# Mutations in a minibinder against mitochondrial inner membrane protease subunit 2

The target was mitochondrial inner membrane protease subunit 2 from Pentapetalae.

Target sequence: MAAHNFLWSLTKNCFTFGLIGLTVSDRYASIVPVRGSSMSPTFNPTTDSFMGSLSDDHVLMEKFCLQKYKFSHGDVIVFCSPSNHKEKHVKRIIGLPGDWIGTPMTNDVVKVPNGHCWVEGDNPSSSLDSRSFGPIPLGLVKGRVTHILWPPQRVRHVERKNHQNRHSPS

Starting binder sequence: SEAFEELKKMVEEEEDEDVKEFAEYMEGQFAPLSDEAQEKAYEVYKAYLESGDANELYEDLGDAYAYYYSKENQ

The predicted pose of the binder on its target:
Amino acid sequence: MAAHNFLWSLTKNCFTFGLIGLTVSDRYASIVPVRGSSMSPTFNPTTDSFMGSLSDDHVLMEKFCLQKYKFSHGDVIVFCSPSNHKEKHVKRIIGLPGDWIGTPMTNDVVKVPNGHCWVEGDNPSSSLDSRSFGPIPLGLVKGRVTHILWPPQRVRHVERKNHQNRHSPS
Amino acid sequence: SEAFEELKKMVEEEEDEDVKEFAEYMEGQFAPLSDEAQEKAYEVYKAYLESGDANELYEDLGDAYAYYYSKENQ
């Protein structure tokens, strides 16, 4: 008697919460696969090729950032390619408006304009990012990555990394 | 453009503060783009006013911006 009521109540709660979750995930957040190695080891750190694309990290992208456009250094964002609106990239914010970003190879310094950010991949060996295409306008941002949700053994919160080694020498 | 000036007026009159903040930010992003891009932004915002669906605005205005930015900054 009590067990039947408990199971029925639990079933109704799970069903209700599931419907709410489906509705919210479409409007406020999305699950996005991370392709390639440009964010290694943060994403896709494995080198075992057998599990390649099947083991690509899938991340939770929250869209609440689009209401305020307030980002922090080290946030990971999903944005449309500046050269191809159908192509999405995942990179880390290194520079915010007003920052001066140094390029180690050329000793050049770039100021991040208002309404833009400077993004770089976590993999220093292989990343097409602002080092190649410059600062990107924040209007291209589709969301901010908060968690890895797949594969199950990699489920975790994505940490904000804030390195200051990109500032010009004082 | 004339459509962009109409967009600015509609955004100034927006009652939802979250939508208003988003729309004002995107207005700034569209400002350096072509008249065509600005006209599209106006059309997307007008469609939002008819539907009342703010999530549609967030998606459509962002998609329009990405399309025109990439087209105009080859």

All structures and binding outcomes were computed predictions, not measurements.

## p.Phe22Tyr, p.Gln29Asn and p.Asp63Leu

In the starting binder, the initial reference, Phe22 contacted target Tyr69, Gln29 hydrogen-bonded to the target backbone at Gly115 and Gly139, and Asp63 formed a salt bridge with target Lys142. With all three mutated, computed binding fell sharply. No reliable pose emerged, leaving each mutation's share unclear.

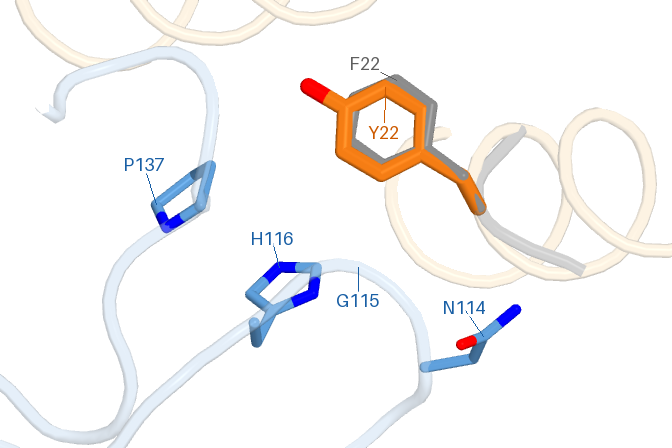
p.Phe22Tyr near target Asn114, Gly115 and His116, with the old binder overlaid on the new pose (old side chain gray, new orange, target blue). Here and below, any dashes link polar atoms that lie close in one sampled model; the discussion ignores those that don't recur across predictions.

## p.Gln29Asp

Besides forming hydrogen bonds, binder Gln29 rested against target Gly139. The aspartate candidate was predicted to bind worse. Its placement was uncertain, but a shorter side chain unable to donate hydrogen bonds probably suited this backbone site poorly.

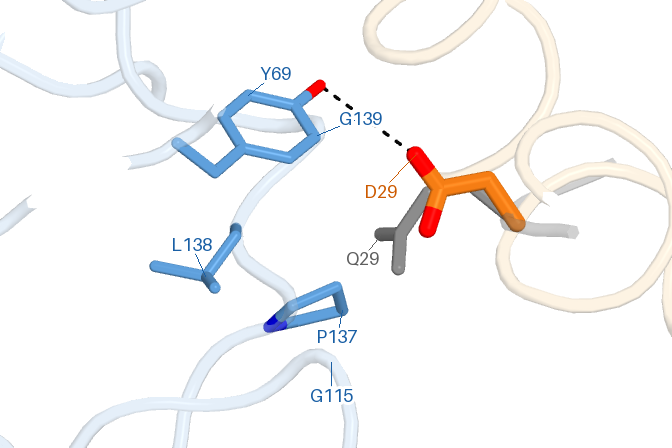
p.Gln29Asp with target Gly115, Leu138 and Gly139.

## p.Phe22Tyr

Binder Phe22, which lay against target Tyr69, was mutated alone. Computed binding was essentially unchanged, and the reference stayed. Tyrosine kept that contact and also reached target Leu66, suggesting that either aromatic ring served.

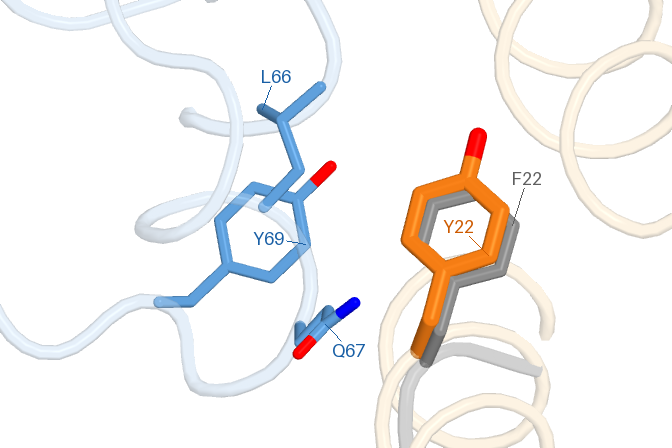
p.Phe22Tyr with target Leu66, Gln67 and Tyr69.

## p.Ala66Leu

Binder Ala66, in helix 4, sat against target Cys80. The leucine candidate was far less likely to bind, by the model. It had no dependable pose; the larger side chain may have kept the helix from approaching closely.

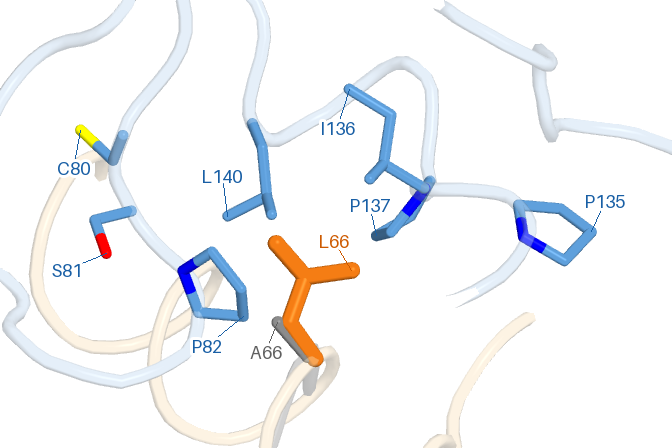
p.Ala66Leu near target Cys80, Pro82 and Pro137, with the old binder overlaid on the new pose.

## p.Asp63Trp, p.Tyr67Leu and p.Tyr69Ser

Binder Asp63 paired with target Lys142, binder Tyr67 touched target His85, and binder Tyr69 covered target Pro82, Pro137 and Leu140. This candidate was predicted to bind much worse. It could not be placed reliably, perhaps because a charge pair and aromatic packing were removed together.

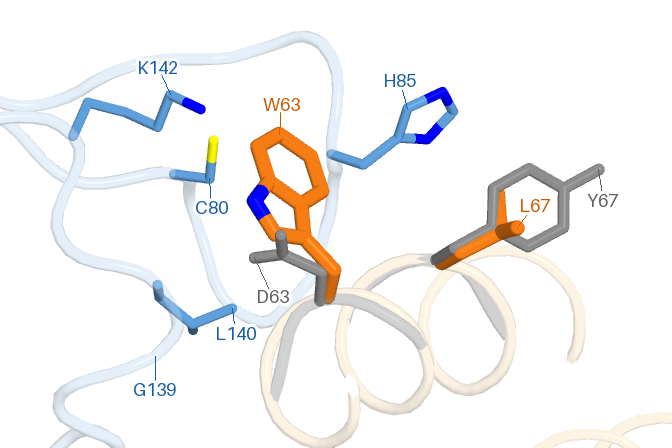
p.Asp63Trp and p.Tyr67Leu near target Cys80, His85 and Lys142, with the old binder overlaid on the new pose.

## p.Tyr25Phe

Binder Tyr25, in helix 2, contacted target Tyr69 and Leu138. Computed binding went up, and the candidate became the reference. Phe25 kept those partners and added target Gly115. Binder Gln29 gained a hydrogen bond to the backbone of target Leu138, while binder Asp18 lost its packing against target Gln67. This largely nonpolar patch may have preferred a ring without a hydroxyl, which is costly to bury.

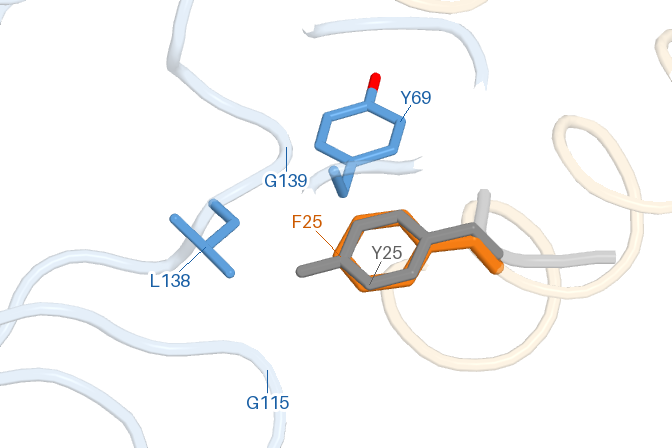
p.Tyr25Phe with target Tyr69, Gly115 and Leu138.

## p.Asp63Asn

Binder Asp63, salt-bridged to target Lys142, was replaced by its neutral amide. Predicted binding held level, and the mutation was not kept. Asn63 hydrogen-bonded to the same lysine, so a polar partner apparently sufficed without the charge.

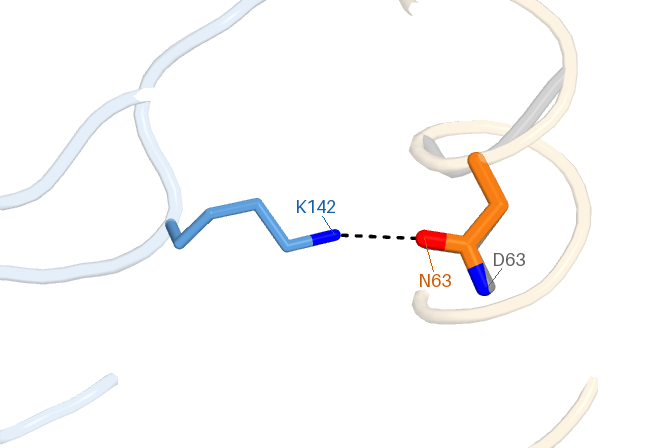
p.Asp63Asn with target Lys142.

## p.Asp18Leu, p.Met26Ala and p.Tyr65Lys

In the reference, Asp18 grazed target Gln67 and Lys68, Met26 met target Gly139, and Tyr65 lay across target Pro137, Gly139 and Leu140. Computed binding dropped steeply. No trustworthy pose remained. Shrinking the methionine or bringing a charge to a nonpolar surface could have contributed, but neither was tested alone.

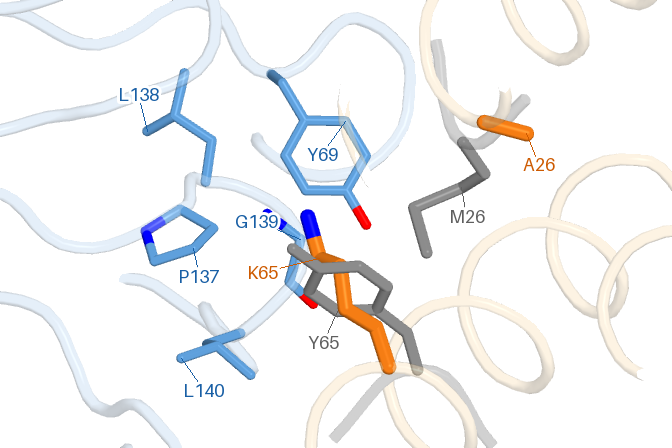
p.Tyr65Lys and p.Met26Ala with target Pro137, Gly139 and Leu140.

## p.Gly62Ser

Binder Gly62, in helix 4, made only faint contact with target Gly139 and Lys142. The candidate was about as likely to bind, by the model, and glycine was retained. Ser62 hydrogen-bonded to target Lys142 through backbone and side chain, possibly just replacing bonds to water.

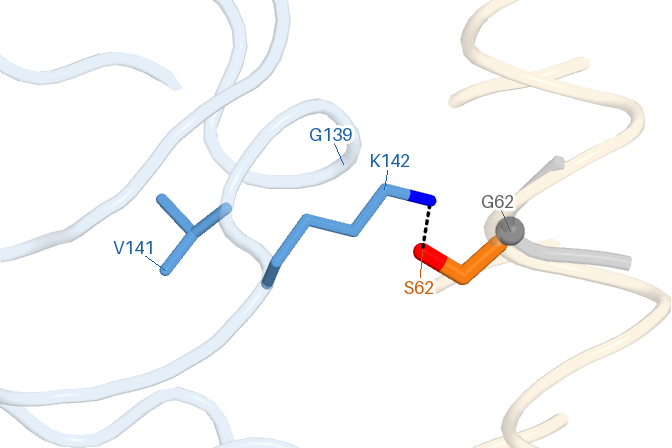
p.Gly62Ser with target Gly139, Val141 and Lys142.

## p.Tyr67Ser and p.Tyr69Ala

Binder Tyr67 leaned on target His85, and binder Tyr69 on target Pro82, Pro137 and Leu140. With both shortened, the candidate was predicted to bind far worse. Its pose was unresolved, suggesting that at least one ring helped anchor the end of helix 4.

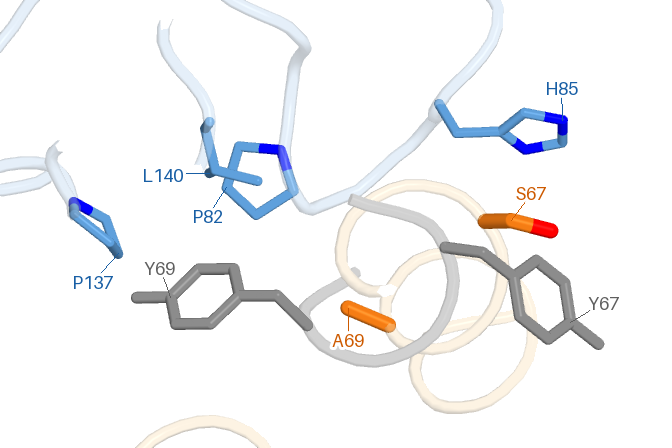
p.Tyr69Ala and p.Tyr67Ser with target Pro82, His85, Pro137 and Leu140.

## p.Glu12Ala, p.Gln38Asn and p.Lys40Ala

Binder Glu12 in helix 1, and Gln38 and Lys40 in helix 3, had no consistent target contact. The candidate was more likely to bind, by the model, and became the reference. The new residues also lacked stable target contacts, so the interface did not explain the gain. Alanine's preference for helices may have played a part.

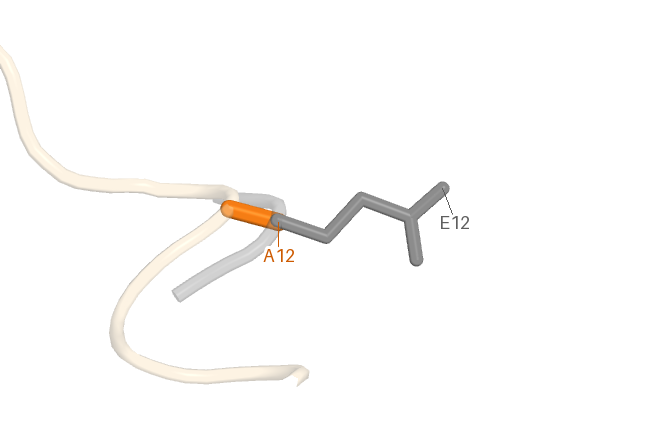
p.Glu12Ala, with no target residue near enough to draw.

## p.Tyr65Phe

Binder Tyr65 packed against target Pro137, Gly139 and Leu140. Computed binding scarcely moved, and tyrosine stayed. Phe65 made the same contacts, implying that the hydroxyl was dispensable.

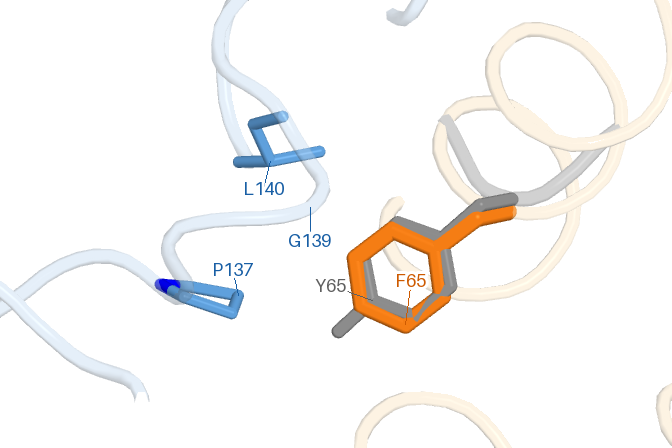
p.Tyr65Phe with target Pro137, Gly139 and Leu140.

## p.Gly28Glu and p.Tyr58Ile

In the reference, neither Gly28 in helix 2 nor Tyr58 in helix 4 touched the target persistently. The candidate was predicted to bind better, and both mutations were carried forward. Ile58 packed against target Leu66 and Gln67, while Glu28 found no lasting partner. Binder Met26 shifted from target Gly139 to target Tyr69, and binder Asp53 gained a salt bridge with target Arg27. Isoleucine may have fitted more snugly, or replacing glycine may have steadied helix 2; the effects were not separated.

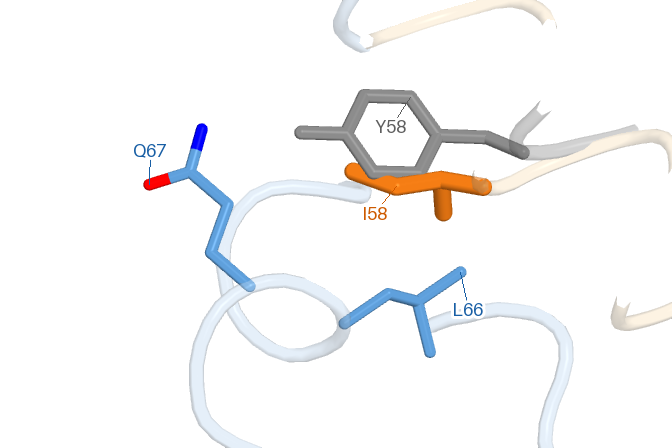
p.Tyr58Ile with target Leu66 and Gln67.

## p.Asn55Tyr, p.Asp63Tyr and p.Tyr67Gly

Along binder helix 4, Asn55 touched target Arg27, Asp63 paired with target Lys142, and Tyr67 met target His85. Computed binding went far down. The model found no convincing arrangement; added bulk, lost contacts and a helix-weakening glycine were all possible causes.

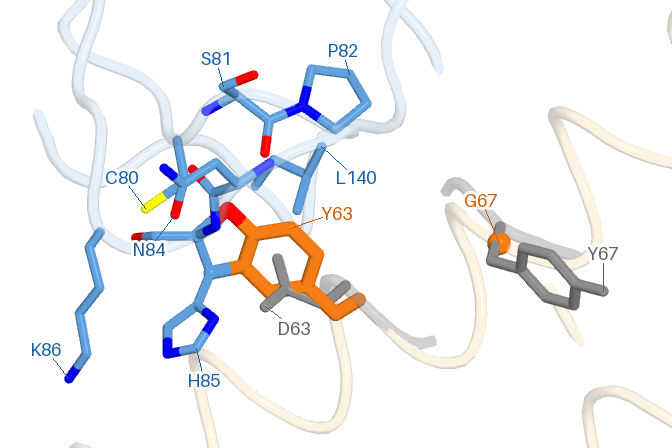
p.Asp63Tyr and p.Tyr67Gly near target Cys80, Pro82 and His85, with the old binder overlaid on the new pose.

## p.Glu21Trp, p.Tyr67Asn and p.Tyr69Phe

Binder Glu21 formed a salt bridge with target Lys68, binder Tyr67 contacted target His85, and binder Tyr69 met target Pro82, Pro137 and Leu140. By the model, this candidate was much less likely to bind. Its pose was uncertain. Because binder position 69 kept a ring, losing the salt bridge or the ring at 67 seemed the likelier cause.

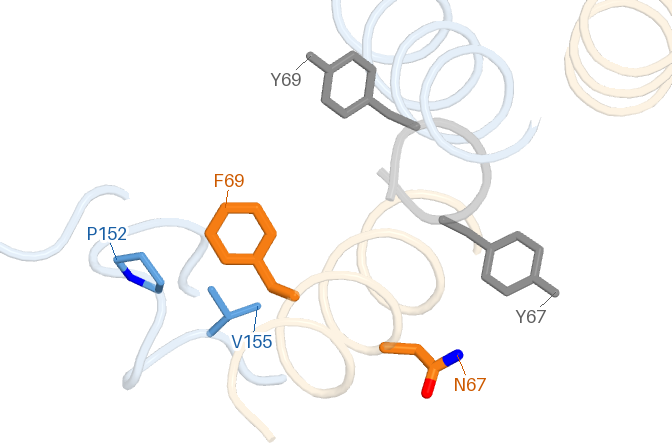
p.Tyr69Phe and p.Tyr67Asn near target Pro152 and Val155, with the old binder overlaid on the new pose.

## p.Phe25His, p.Gln29Ser and p.Ile58His

In the reference, Phe25 contacted target Tyr69 and Leu138, Gln29 bonded to the target backbone at Gly115 and Gly139, and Ile58 met target Leu66 and Gln67. The candidate was predicted to bind far worse. His25 retained only target Tyr69, Ser29 merely brushed target Gly139, and His58 kept only target Leu66. Serine was probably too short for the hydrogen bonds, and the polar histidines may have packed less well.

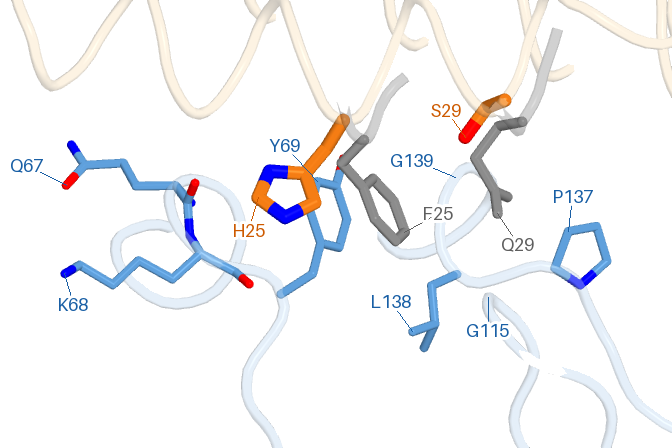
p.Phe25His and p.Gln29Ser with target Tyr69, Gly115, Leu138 and Gly139.

## Final design: p.Glu12Ala, p.Tyr25Phe, p.Gly28Glu, p.Gln38Asn, p.Lys40Ala and p.Tyr58Ile

The best design carried these six mutations and was predicted to bind far better than the starting binder, with a confidently modelled interface.

Final binder sequence: SEAFEELKKMVAEEEDEDVKEFAEFMEEQFAPLSDEANEAAYEVYKAYLESGDANELIEDLGDAYAYYYSKENQ

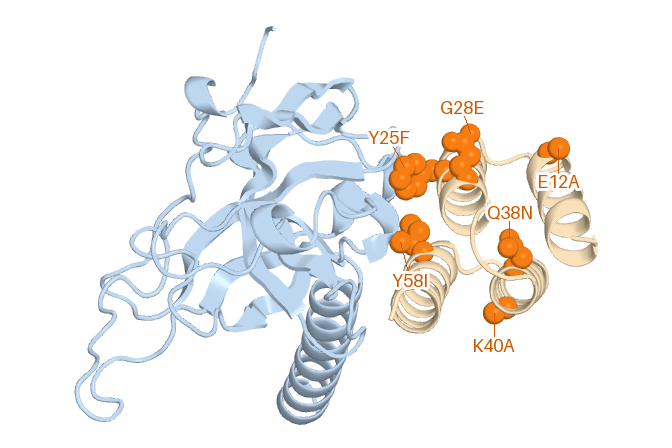
The final complex, with the target pale blue, the binder pale orange and the mutated side chains as orange spheres.

## What the predictions favored

The predictions favored nonpolar packing from binder helices 2 and 4. On helix 2, Phe22, Phe25 and Met26 gathered around target Tyr69. Helix 4 offered Ile58 to target Leu66 and Gln67, a small Ala66 to target Cys80, and aromatic rings at 65, 67 and 69 to the target surface around Pro82, His85, Pro137 and Leu140. Phenylalanine and tyrosine served about equally at binder positions 22 and 65, whereas 25 favored phenylalanine.

Among polar contacts, the model preferred glutamine at binder position 29 for reaching the target backbone, and accepted aspartate or asparagine at 63 opposite target Lys142. Binder Asp18 and Glu21 paired with target Lys68, and binder Asp53 with target Arg27, although these were not tested individually.

The clearest mutations to avoid were leucine at binder position 66 and aspartate at 29. Every candidate that removed a ring from binder position 65, 67 or 69 was also predicted to bind far worse, though each carried more than one mutation.